Maturing a nanobody against MarA, one change at a time

The target is MarA from Rapidithrix thailandica, and the sequence shown may be only one domain of it.

Target sequence: MSELVTSTTLLDETYVEIFIDSENKVIVARWKGFLKSDQMEKGMNTLINNISKKGITKHLSDHTELKVLSSDLQKRLVEDGLPAFERVGITKLAVKTADDIFAVATVEKVNNTTQIGKMTIKSFNTDQQCLDWLNE

The binder is a nanobody, and its residues are numbered straight along the chain shown rather than by an antibody scheme.

Starting binder sequence: QVQLVESGGGLVQPGGSLRLSCVASGFTDRLYMMNWFRQAPGKEREFVAGVNMLFGLTYYADSVKGRFTVSRDDAKNTVYLQMNSLKPEDTGVYYCKRDRFLTDDTLWGQGTQVTVSS

The two are predicted to dock like this:
């Protein structure tokens, strides 16, 4: 099983690392810490611009080290950000979360799928789970 | 049809703990926030804590940070509010509320009473 490999770093800040893995054909964002509005906007703009210009269809959004995102920013990300991903060509979005309340045996029995236009969204706990689904 | 049912309220002494449950049924996706509100006698409902069901991120009112924790068990379609170090000012009816994204649909539970009293 292959691991994520950084082929091209697009942004590397204290609040987000964004890179492309050319082998898996995925753009990855690892969000960190206490995210502010301008930081979210810079990360989102970096993602949208590179997805559009490079024809990328698969995105991994890692939230496992994200500490604070206000409810207003979360609403903006879902209501403005996710449709923007779909519009620029993302068809699969894997959300990586820290989920210490899930029993492994019950995860597959919970409805984990969200659809926005042509984009399918699923949540997982590890990079490998995300990649396995993104590569299906 | 979707429903929210709260439980776990009761009478507790100051410094005590309670865990509230909000059981959701009829939900087909994760495009919502699940929020806890409370209403003290003679006051407006106020936000307490919540979770973004898509991202799994929690958030809290300043008055409860460090004392209350939101968690969830997706297999049971349940969101929990663990309340520790309870104070008399935490007394009120606690409601769970679903705030959907992309639409203005909201849904409230019927509430569960929490009373913190010596």
């Amino acid at each position: 099983m292959s691991e994520l490999v950084t082929s091209t770093t697009l942004l590397d800040e204290t609040y987000v690392e964004i890179f492309i893995d050319s082998e898996n054909k995925v753009i990855v964002a690892r969000w960190k810490g206490f995210l502010k509005s301008d930081q979210m906007e810079k990360g989102m703009n970096t993602l949208i611009n590179n997805i559009s210009k490079k024809g990328i269809t698969k995105h991994l959004s890692d939230h496992t080290e994200l500490k604070v995102l206000s409810s207003d920013l979360q609403k903006r990300l879902v209501e403005d950000g996710l449709p923007a991903f779909e519009r620029v060509g993302i068809t699969k979005l894997a959300v990586k979360t820290a989920d210490d309340i899930f029993a492994v045996a019950t995860v597959e029995k919970v409805n984990n799928t969200t659809q926005i236009g042509k984009m399918t969204i699923k949540s997982f706990n590890t990079d490998q789970q995300c990649l396995d689904w993104l590569n299906e | 049809q979707v429903q929210l049912v709260e439980s776990g309220g009761g009478l507790v002494q100051p410094g005590g703990s309670l865990r509230l449950s909000c059981v959701a049924s009829g939900f087909t996706d994760r495009l919502y926030m699940m929020n806890w509100f409370r209403q003290a006698p003679g006051k407006e409902r106020e936000f307490v804590a919540g979770v973004n069901m898509l991202f799994g991120l929690t958030y809290y009112a300043d008055s409860v940070k460090g004392r209350f924790t939101v968690s969830r068990d997706d297999a049971k379609n349940t969101v929990y509010l663990q309340m520790n170090s309870l104070k008399p000012e935490d007394t009120g009816v606690y409601y769970c509320k679903r705030d959907r994204f992309l639409t203005d649909d909201t849904l409230w539970g019927q509430g569960t009473q929490v009373t913190v009293s010596s």

Every structure and outcome here was computed: a structure prediction model's view of the interface, not a laboratory assay, decided how each variant was judged.

The first variant changed leucine 102 to methionine, in the binder's CDR3, and was compared with the starting design. Its grip on the target was predicted to be plainly tighter. The backbone of the binder's Leu102 hydrogen-bonded to the target's Glu79, and its side chain packed against the same residue. Met102 kept both contacts and also reached the target's Val78. The longer, flexible, still greasy side chain probably helped by covering more of the target's surface. Methionine 102 was carried forward, making this variant the incumbent.

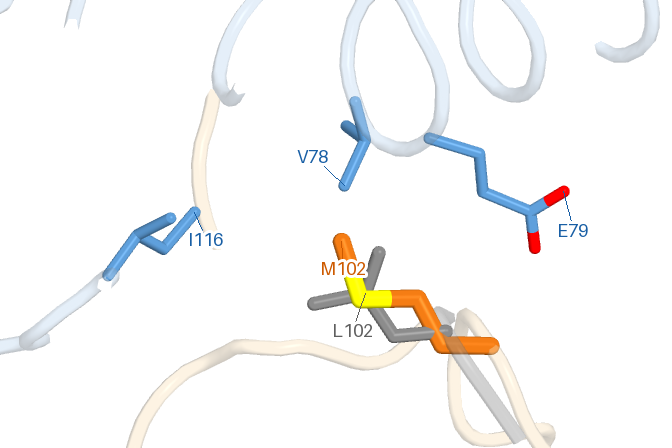
Leucine 102 to methionine, with the old side chain in gray, the new one in orange and the target's Val78, Glu79 and Ile116 in blue. Each close-up shows one of several predicted models, with close polar atoms joined by dashes; the text goes by what most predictions agree on, which may be fewer bonds.

The next variant changed threonine 28 to serine, in CDR1 of the binder. Predicted affinity for the target stayed level with the incumbent's. Thr28 had made a backbone hydrogen bond to the target's Asn111, and Ser28 held no lasting contact with the target. Since the two side chains are both small and carry a hydroxyl, the swap was chemically mild, and the lost bond apparently counted for little in this setting. The incumbent kept its threonine.

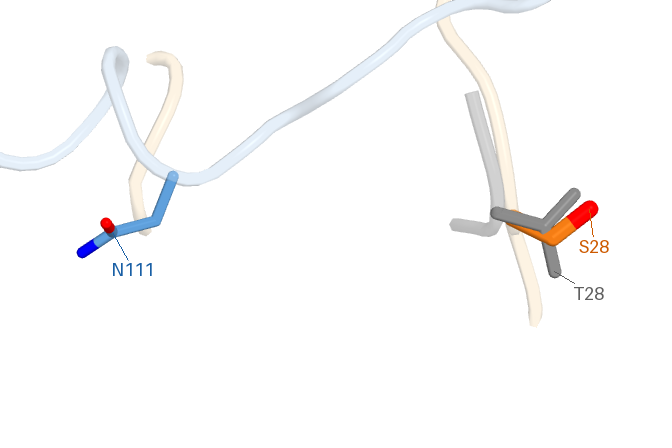
Threonine 28 to serine, shown beside the target's Asn111.

In CDR2, leucine 57 was changed to tyrosine. The change was predicted to compromise affinity for the target severely. The binder's Leu57 had been nestled against the target's Leu66, Leu69 and Gln74, a mostly greasy patch. With Tyr57 the model could no longer place the interface reliably, so no replacement contacts can be read. A likely reason is that tyrosine is bulkier than leucine and brings a polar hydroxyl to a spot that suited a compact, oily side chain. The incumbent stood.

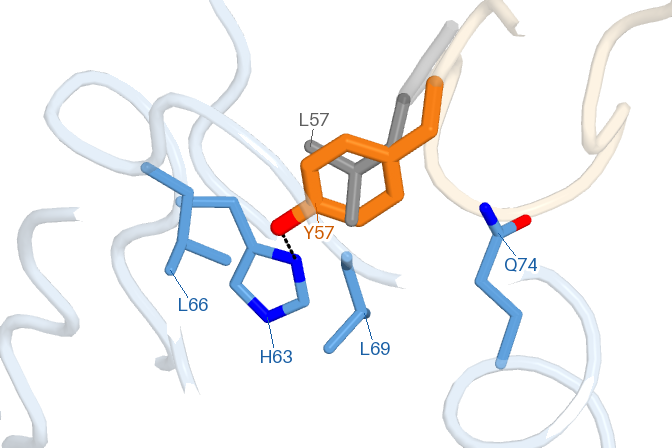
Leucine 57 to tyrosine, with the target's His63, Leu66, Leu69 and Gln74.

Phenylalanine 101 to glycine came next, in CDR3. Once this change was made, the binder was expected to hold the target far more loosely than the incumbent did. The binder's Phe101 had lain against the target's Lys75, Val78 and Glu79. Glycine has no side chain to offer them, and the predicted placement became unreliable. The loss of that greasy bulk is the probable cause. Phenylalanine 101 stayed.

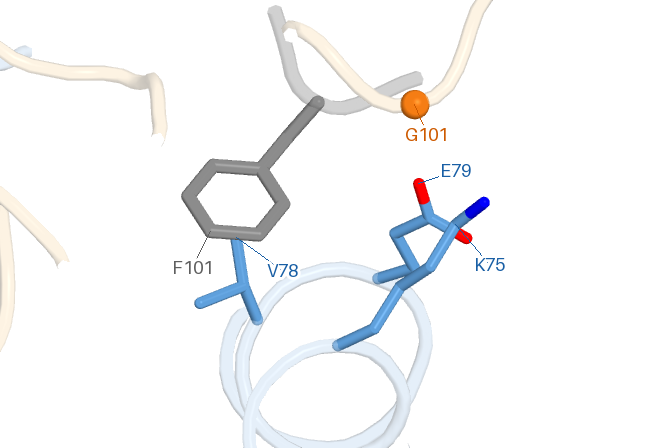
Phenylalanine 101 to glycine, with the variant laid onto the earlier design's pose near the target's Lys75, Val78 and Glu79.

The following variant changed phenylalanine 55 to arginine, in CDR2. The computed verdict for binding was a large impairment. In the incumbent, the binder's Phe55 packed against the target's His63, Leu77 and Val78. Arg55 left the model without a dependable arrangement of the two proteins. Arginine is long and positively charged, and placing that charge beside Leu77 and Val78 was probably costly. The incumbent was unchanged.

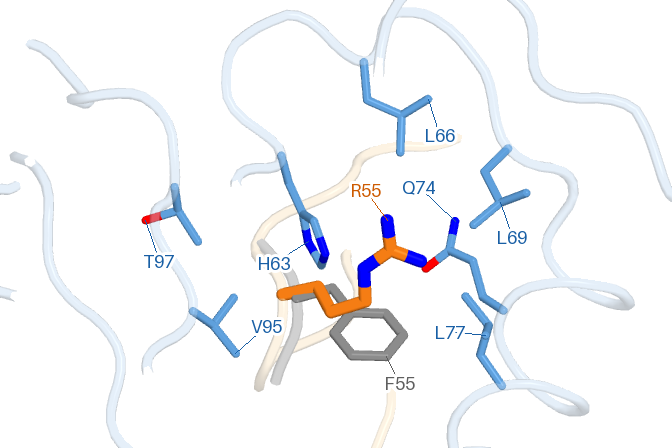
Phenylalanine 55 to arginine, with the variant laid onto the earlier design's pose near target residues including His63, Leu77 and Val78.

Threonine 58 was then changed to proline, also in CDR2. For the target, this change was predicted to be plainly favorable. The contacts at the position itself hardly account for that: Thr58 had no lasting contact, and Pro58 only grazed the target's Gln74. Elsewhere, the binder's Leu54 gained packing on the target's Ile121, and the binder's Asp74 formed a salt bridge with the target's Lys109. Proline restricts the backbone, so it may have favored a useful loop shape, though the contacts cannot prove it. Proline 58 was carried forward, and this variant became the incumbent.

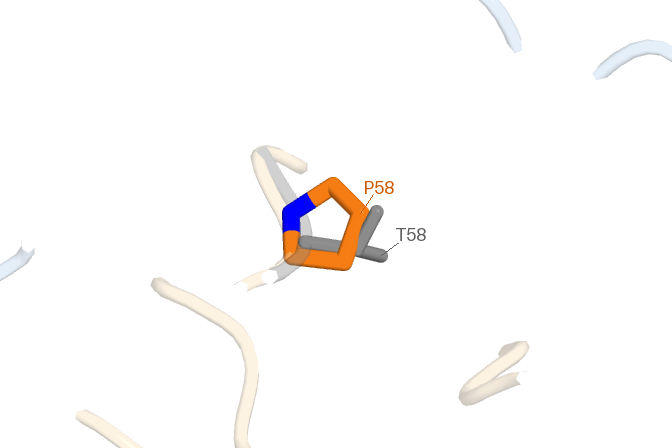
Threonine 58 to proline, where no target residue lies close enough to be drawn.

The next change returned to position 57, this time leucine to lysine. The variant's grip on the target was predicted to be much looser than before. The binder's Leu57 still sat against the target's Leu66, Leu69 and Gln74, and with Lys57 the interface could not be modelled with any certainty. Lysine's positive charge is a poor match for two leucines, which probably explains the loss. Like tyrosine at this position, it put a larger side chain with a polar end where leucine had been. Leucine 57 remained.

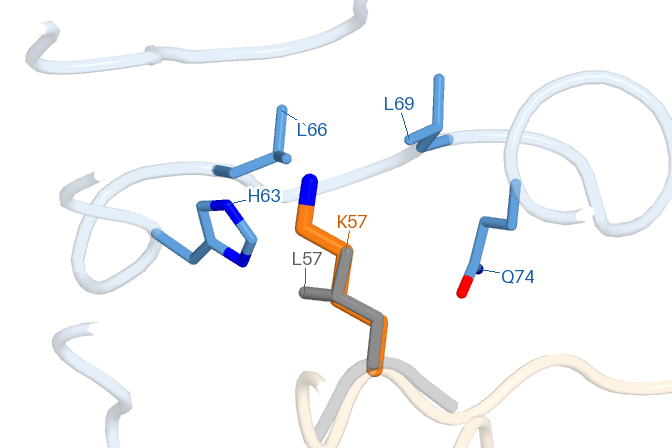
Leucine 57 to lysine, with the variant laid onto the earlier design's pose near the target's His63, Leu66, Leu69 and Gln74.

Position 55 also came up again, with phenylalanine changed to leucine. Affinity for the target was predicted to rise plainly over the incumbent's. Leu55 kept the packing on the target's His63, Leu77 and Val78, added Gln74, and made a backbone hydrogen bond to His63. Farther away, the binder's Arg30 and Met53 now packed on the target's Phe102, and the binder's Thr28 bonded through its backbone to the target's Asn111. There were losses too: the salt bridge from the binder's Asp74 to the target's Lys109, and the contact of the binder's Met102 with the target's Val78. Leucine is smaller than phenylalanine yet still greasy, which may have let the loop settle more closely. Leucine 55 was carried forward in a new incumbent.

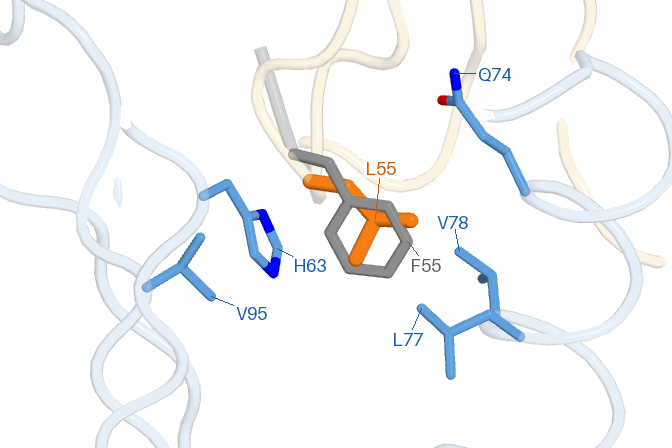
Phenylalanine 55 to leucine, with target residues including His63, Gln74, Leu77 and Val78.

Proline 58 was next changed back to threonine, now with leucine 55 in place. If this change was introduced, the predicted verdict was a large impairment. In the incumbent, the binder's Pro58 made a backbone hydrogen bond to the target's Gln74 and packed on Ile101. Thr58 had only a faint contact with the target's Asp100. The binder's Arg30 and Met53 also lost the target's Phe102, and its Thr28 lost Asn111. This agrees with the earlier gain from proline, and again a stiffer backbone may be the reason. Proline 58 stayed.

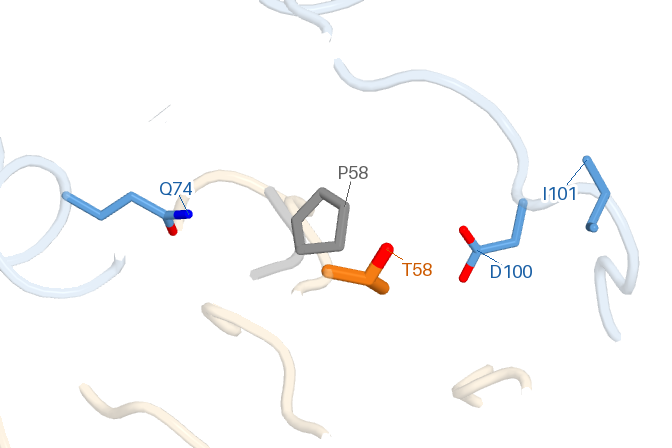
Proline 58 to threonine, with the target's Gln74, Asp100 and Ile101.

Leucine 55 to isoleucine followed. The change was predicted to be strongly unfavorable for binding the target. Ile55 listed the same contacts as Leu55: the backbone hydrogen bond to the target's His63, and packing on His63, Gln74, Leu77 and Val78. The local contacts therefore do not explain the drop. What did change lay farther off, where the binder's Arg30 and Met53 lost the target's Phe102 and its Thr28 lost Asn111, while its Leu31 and Met102 picked up the target's Ile116 and Pro83. Isoleucine is as greasy as leucine but branched differently, so shape may matter here. The incumbent held.

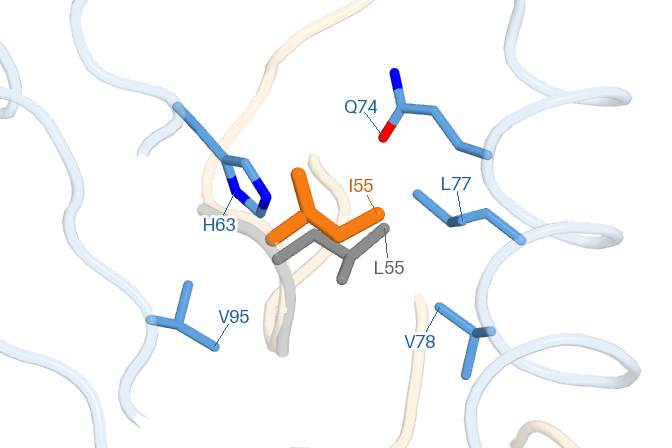
Leucine 55 to isoleucine, with target residues including His63, Gln74, Leu77 and Val78.

In CDR3, phenylalanine 101 was changed to leucine. The binder was expected to grip the target about as tightly as the incumbent did. Phe101 had packed on the target's Lys75, Val78 and Glu79, whereas Leu101 kept only Val78. The neighboring Met102 of the binder gained contacts with the target's Val78 and Pro83, which may have made up the difference. Unlike glycine, leucine still offers a sizable greasy side chain. With no predicted gain, phenylalanine was kept.

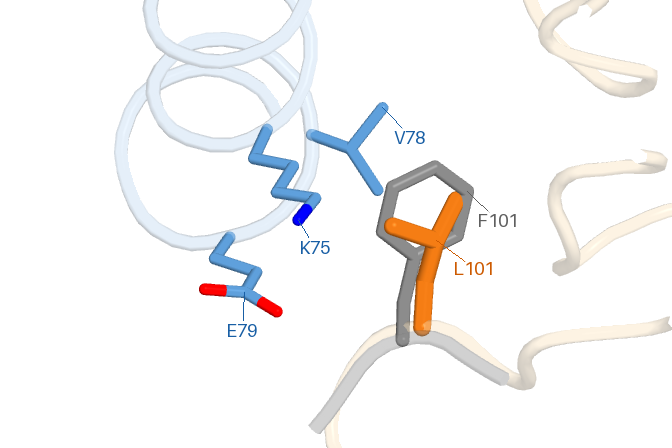
Phenylalanine 101 to leucine, with the target's Lys75, Val78 and Glu79.

Arginine 30 to serine was the next change, in CDR1. It was predicted to compromise affinity for the target by a wide margin. The binder's Arg30 had packed on the target's Phe102 and Asn112 and made a backbone hydrogen bond to Thr114. Ser30 kept only light touches on Asn111 and Thr114. Three other binder residues lost contacts as well: Thr28 with the target's Asn111, Met53 with Phe102, and Leu57 with His63. Serine is probably too short to replace arginine's reach across Phe102. Arginine 30 remained.

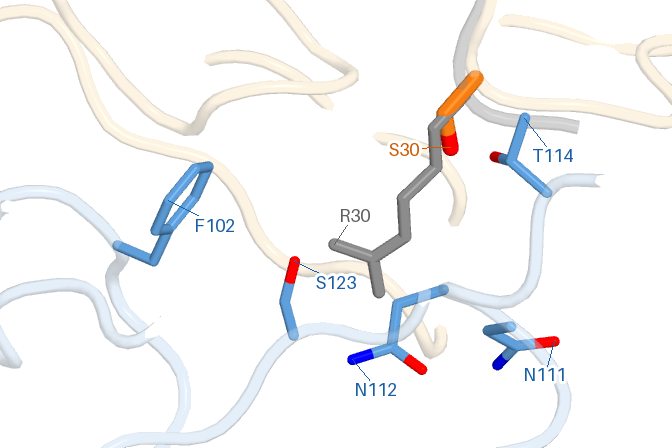
Arginine 30 to serine, with target residues including Phe102, Asn111, Asn112 and Thr114.

Asparagine 52 was then changed to aspartate, in CDR2. Relative to the incumbent, affinity for the target was predicted to fall sharply. The binder's Asn52 had hydrogen-bonded to the target's Gln74, and with Asp52 no trustworthy arrangement emerged. The two side chains are nearly the same size, so the added negative charge is the likelier culprit. Asparagine 52 was retained.

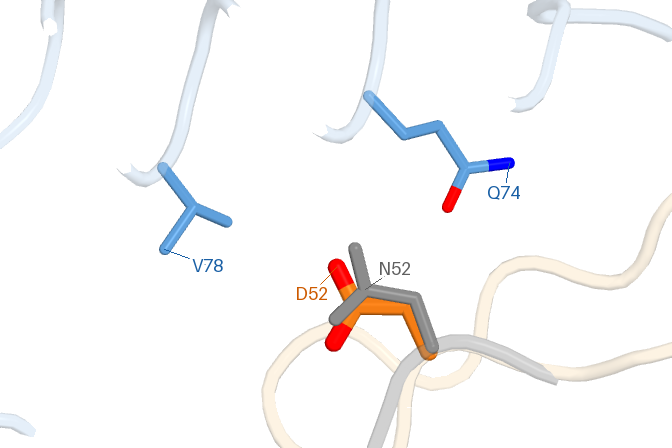
Asparagine 52 to aspartate, with the variant laid onto the earlier design's pose near the target's Gln74 and Val78.

Another CDR2 variant changed methionine 53 to serine. Its hold on the target was predicted to be far looser than before. The binder's Met53 had packed on the target's Phe102. Serine is short and polar, with little to offer an aromatic ring, and the modelled interface lost its certainty. The incumbent kept methionine 53.

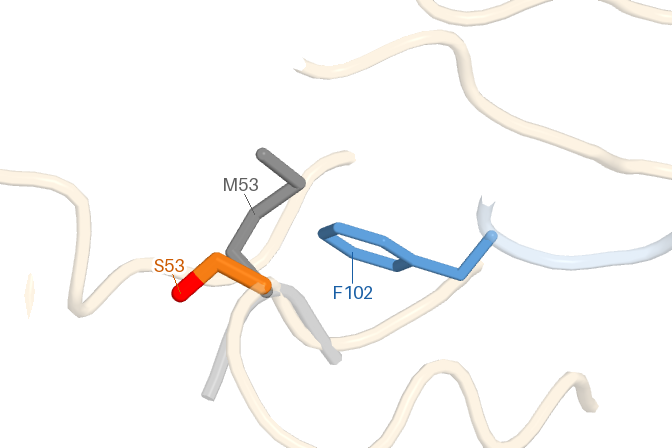
Methionine 53 to serine, with the variant laid onto the earlier design's pose near the target's Phe102.

Leucine 54 to glutamate came next, again in CDR2. The predicted verdict for binding was a large impairment. The binder's Leu54 had packed on the target's Val78, Leu82, Thr114 and Ile121. With Glu54 the binder was modelled in a different pose, where the new side chain hydrogen-bonded to the target's Asn49. A negative charge is poorly suited to that largely greasy pocket, which may be why the original arrangement was abandoned. Leucine 54 stayed.

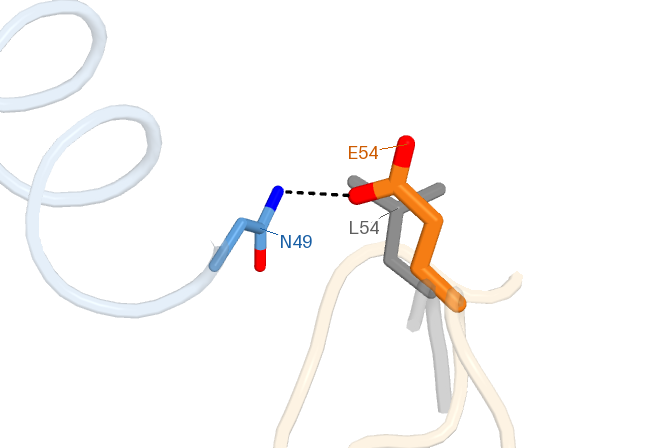
Leucine 54 to glutamate, with the old binder laid onto the new pose near the target's Asn49.

No later variant displaced the incumbent that carried methionine 102, proline 58 and leucine 55. It is the overall best, predicted to bind far better than the starting design.

Final binder sequence: QVQLVESGGGLVQPGGSLRLSCVASGFTDRLYMMNWFRQAPGKEREFVAGVNMLLGLPYYADSVKGRFTVSRDDAKNTVYLQMNSLKPEDTGVYYCKRDRFMTDDTLWGQGTQVTVSS

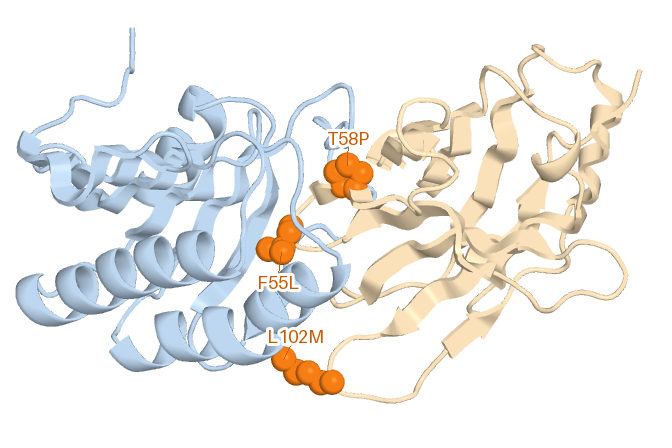
The whole final complex, with the target in pale blue, the binder in pale orange and the side chains that differ from the start as orange spheres.

What this target seems to want, by these predictions, is a greasy CDR2 with carefully chosen shapes. Binder position 57 favors leucine against the target's Leu66 and Leu69; both larger, polar-ended replacements were predicted to fail. Position 54 favors leucine over glutamate beside the target's Val78, Leu82 and Ile121. Position 55 favors leucine over phenylalanine, isoleucine and arginine, and isoleucine's poor showing warns that matching contacts do not guarantee a matching outcome.

Around that core, position 101 needs greasy bulk, from either phenylalanine or leucine, to cover the target's Val78. Position 102 favors methionine over leucine, on the strength of one comparison. Arginine 30 and methionine 53 appear to work together on the target's Phe102, and shortening either to serine was predicted to be costly. Asparagine 52 should stay neutral to keep its hydrogen bond to the target's Gln74. Proline 58 was favored both when it was introduced and when it was removed, probably through loop shape, while position 28 tolerated serine, at least in the early design where that change was made.

The predictions therefore favor keeping charge out of positions 52, 54, 55 and 57, preserving side-chain reach at 30 and 53, and treating even small changes of shape at 55 with caution. Whether the final design truly binds MarA remains unknown until it is measured.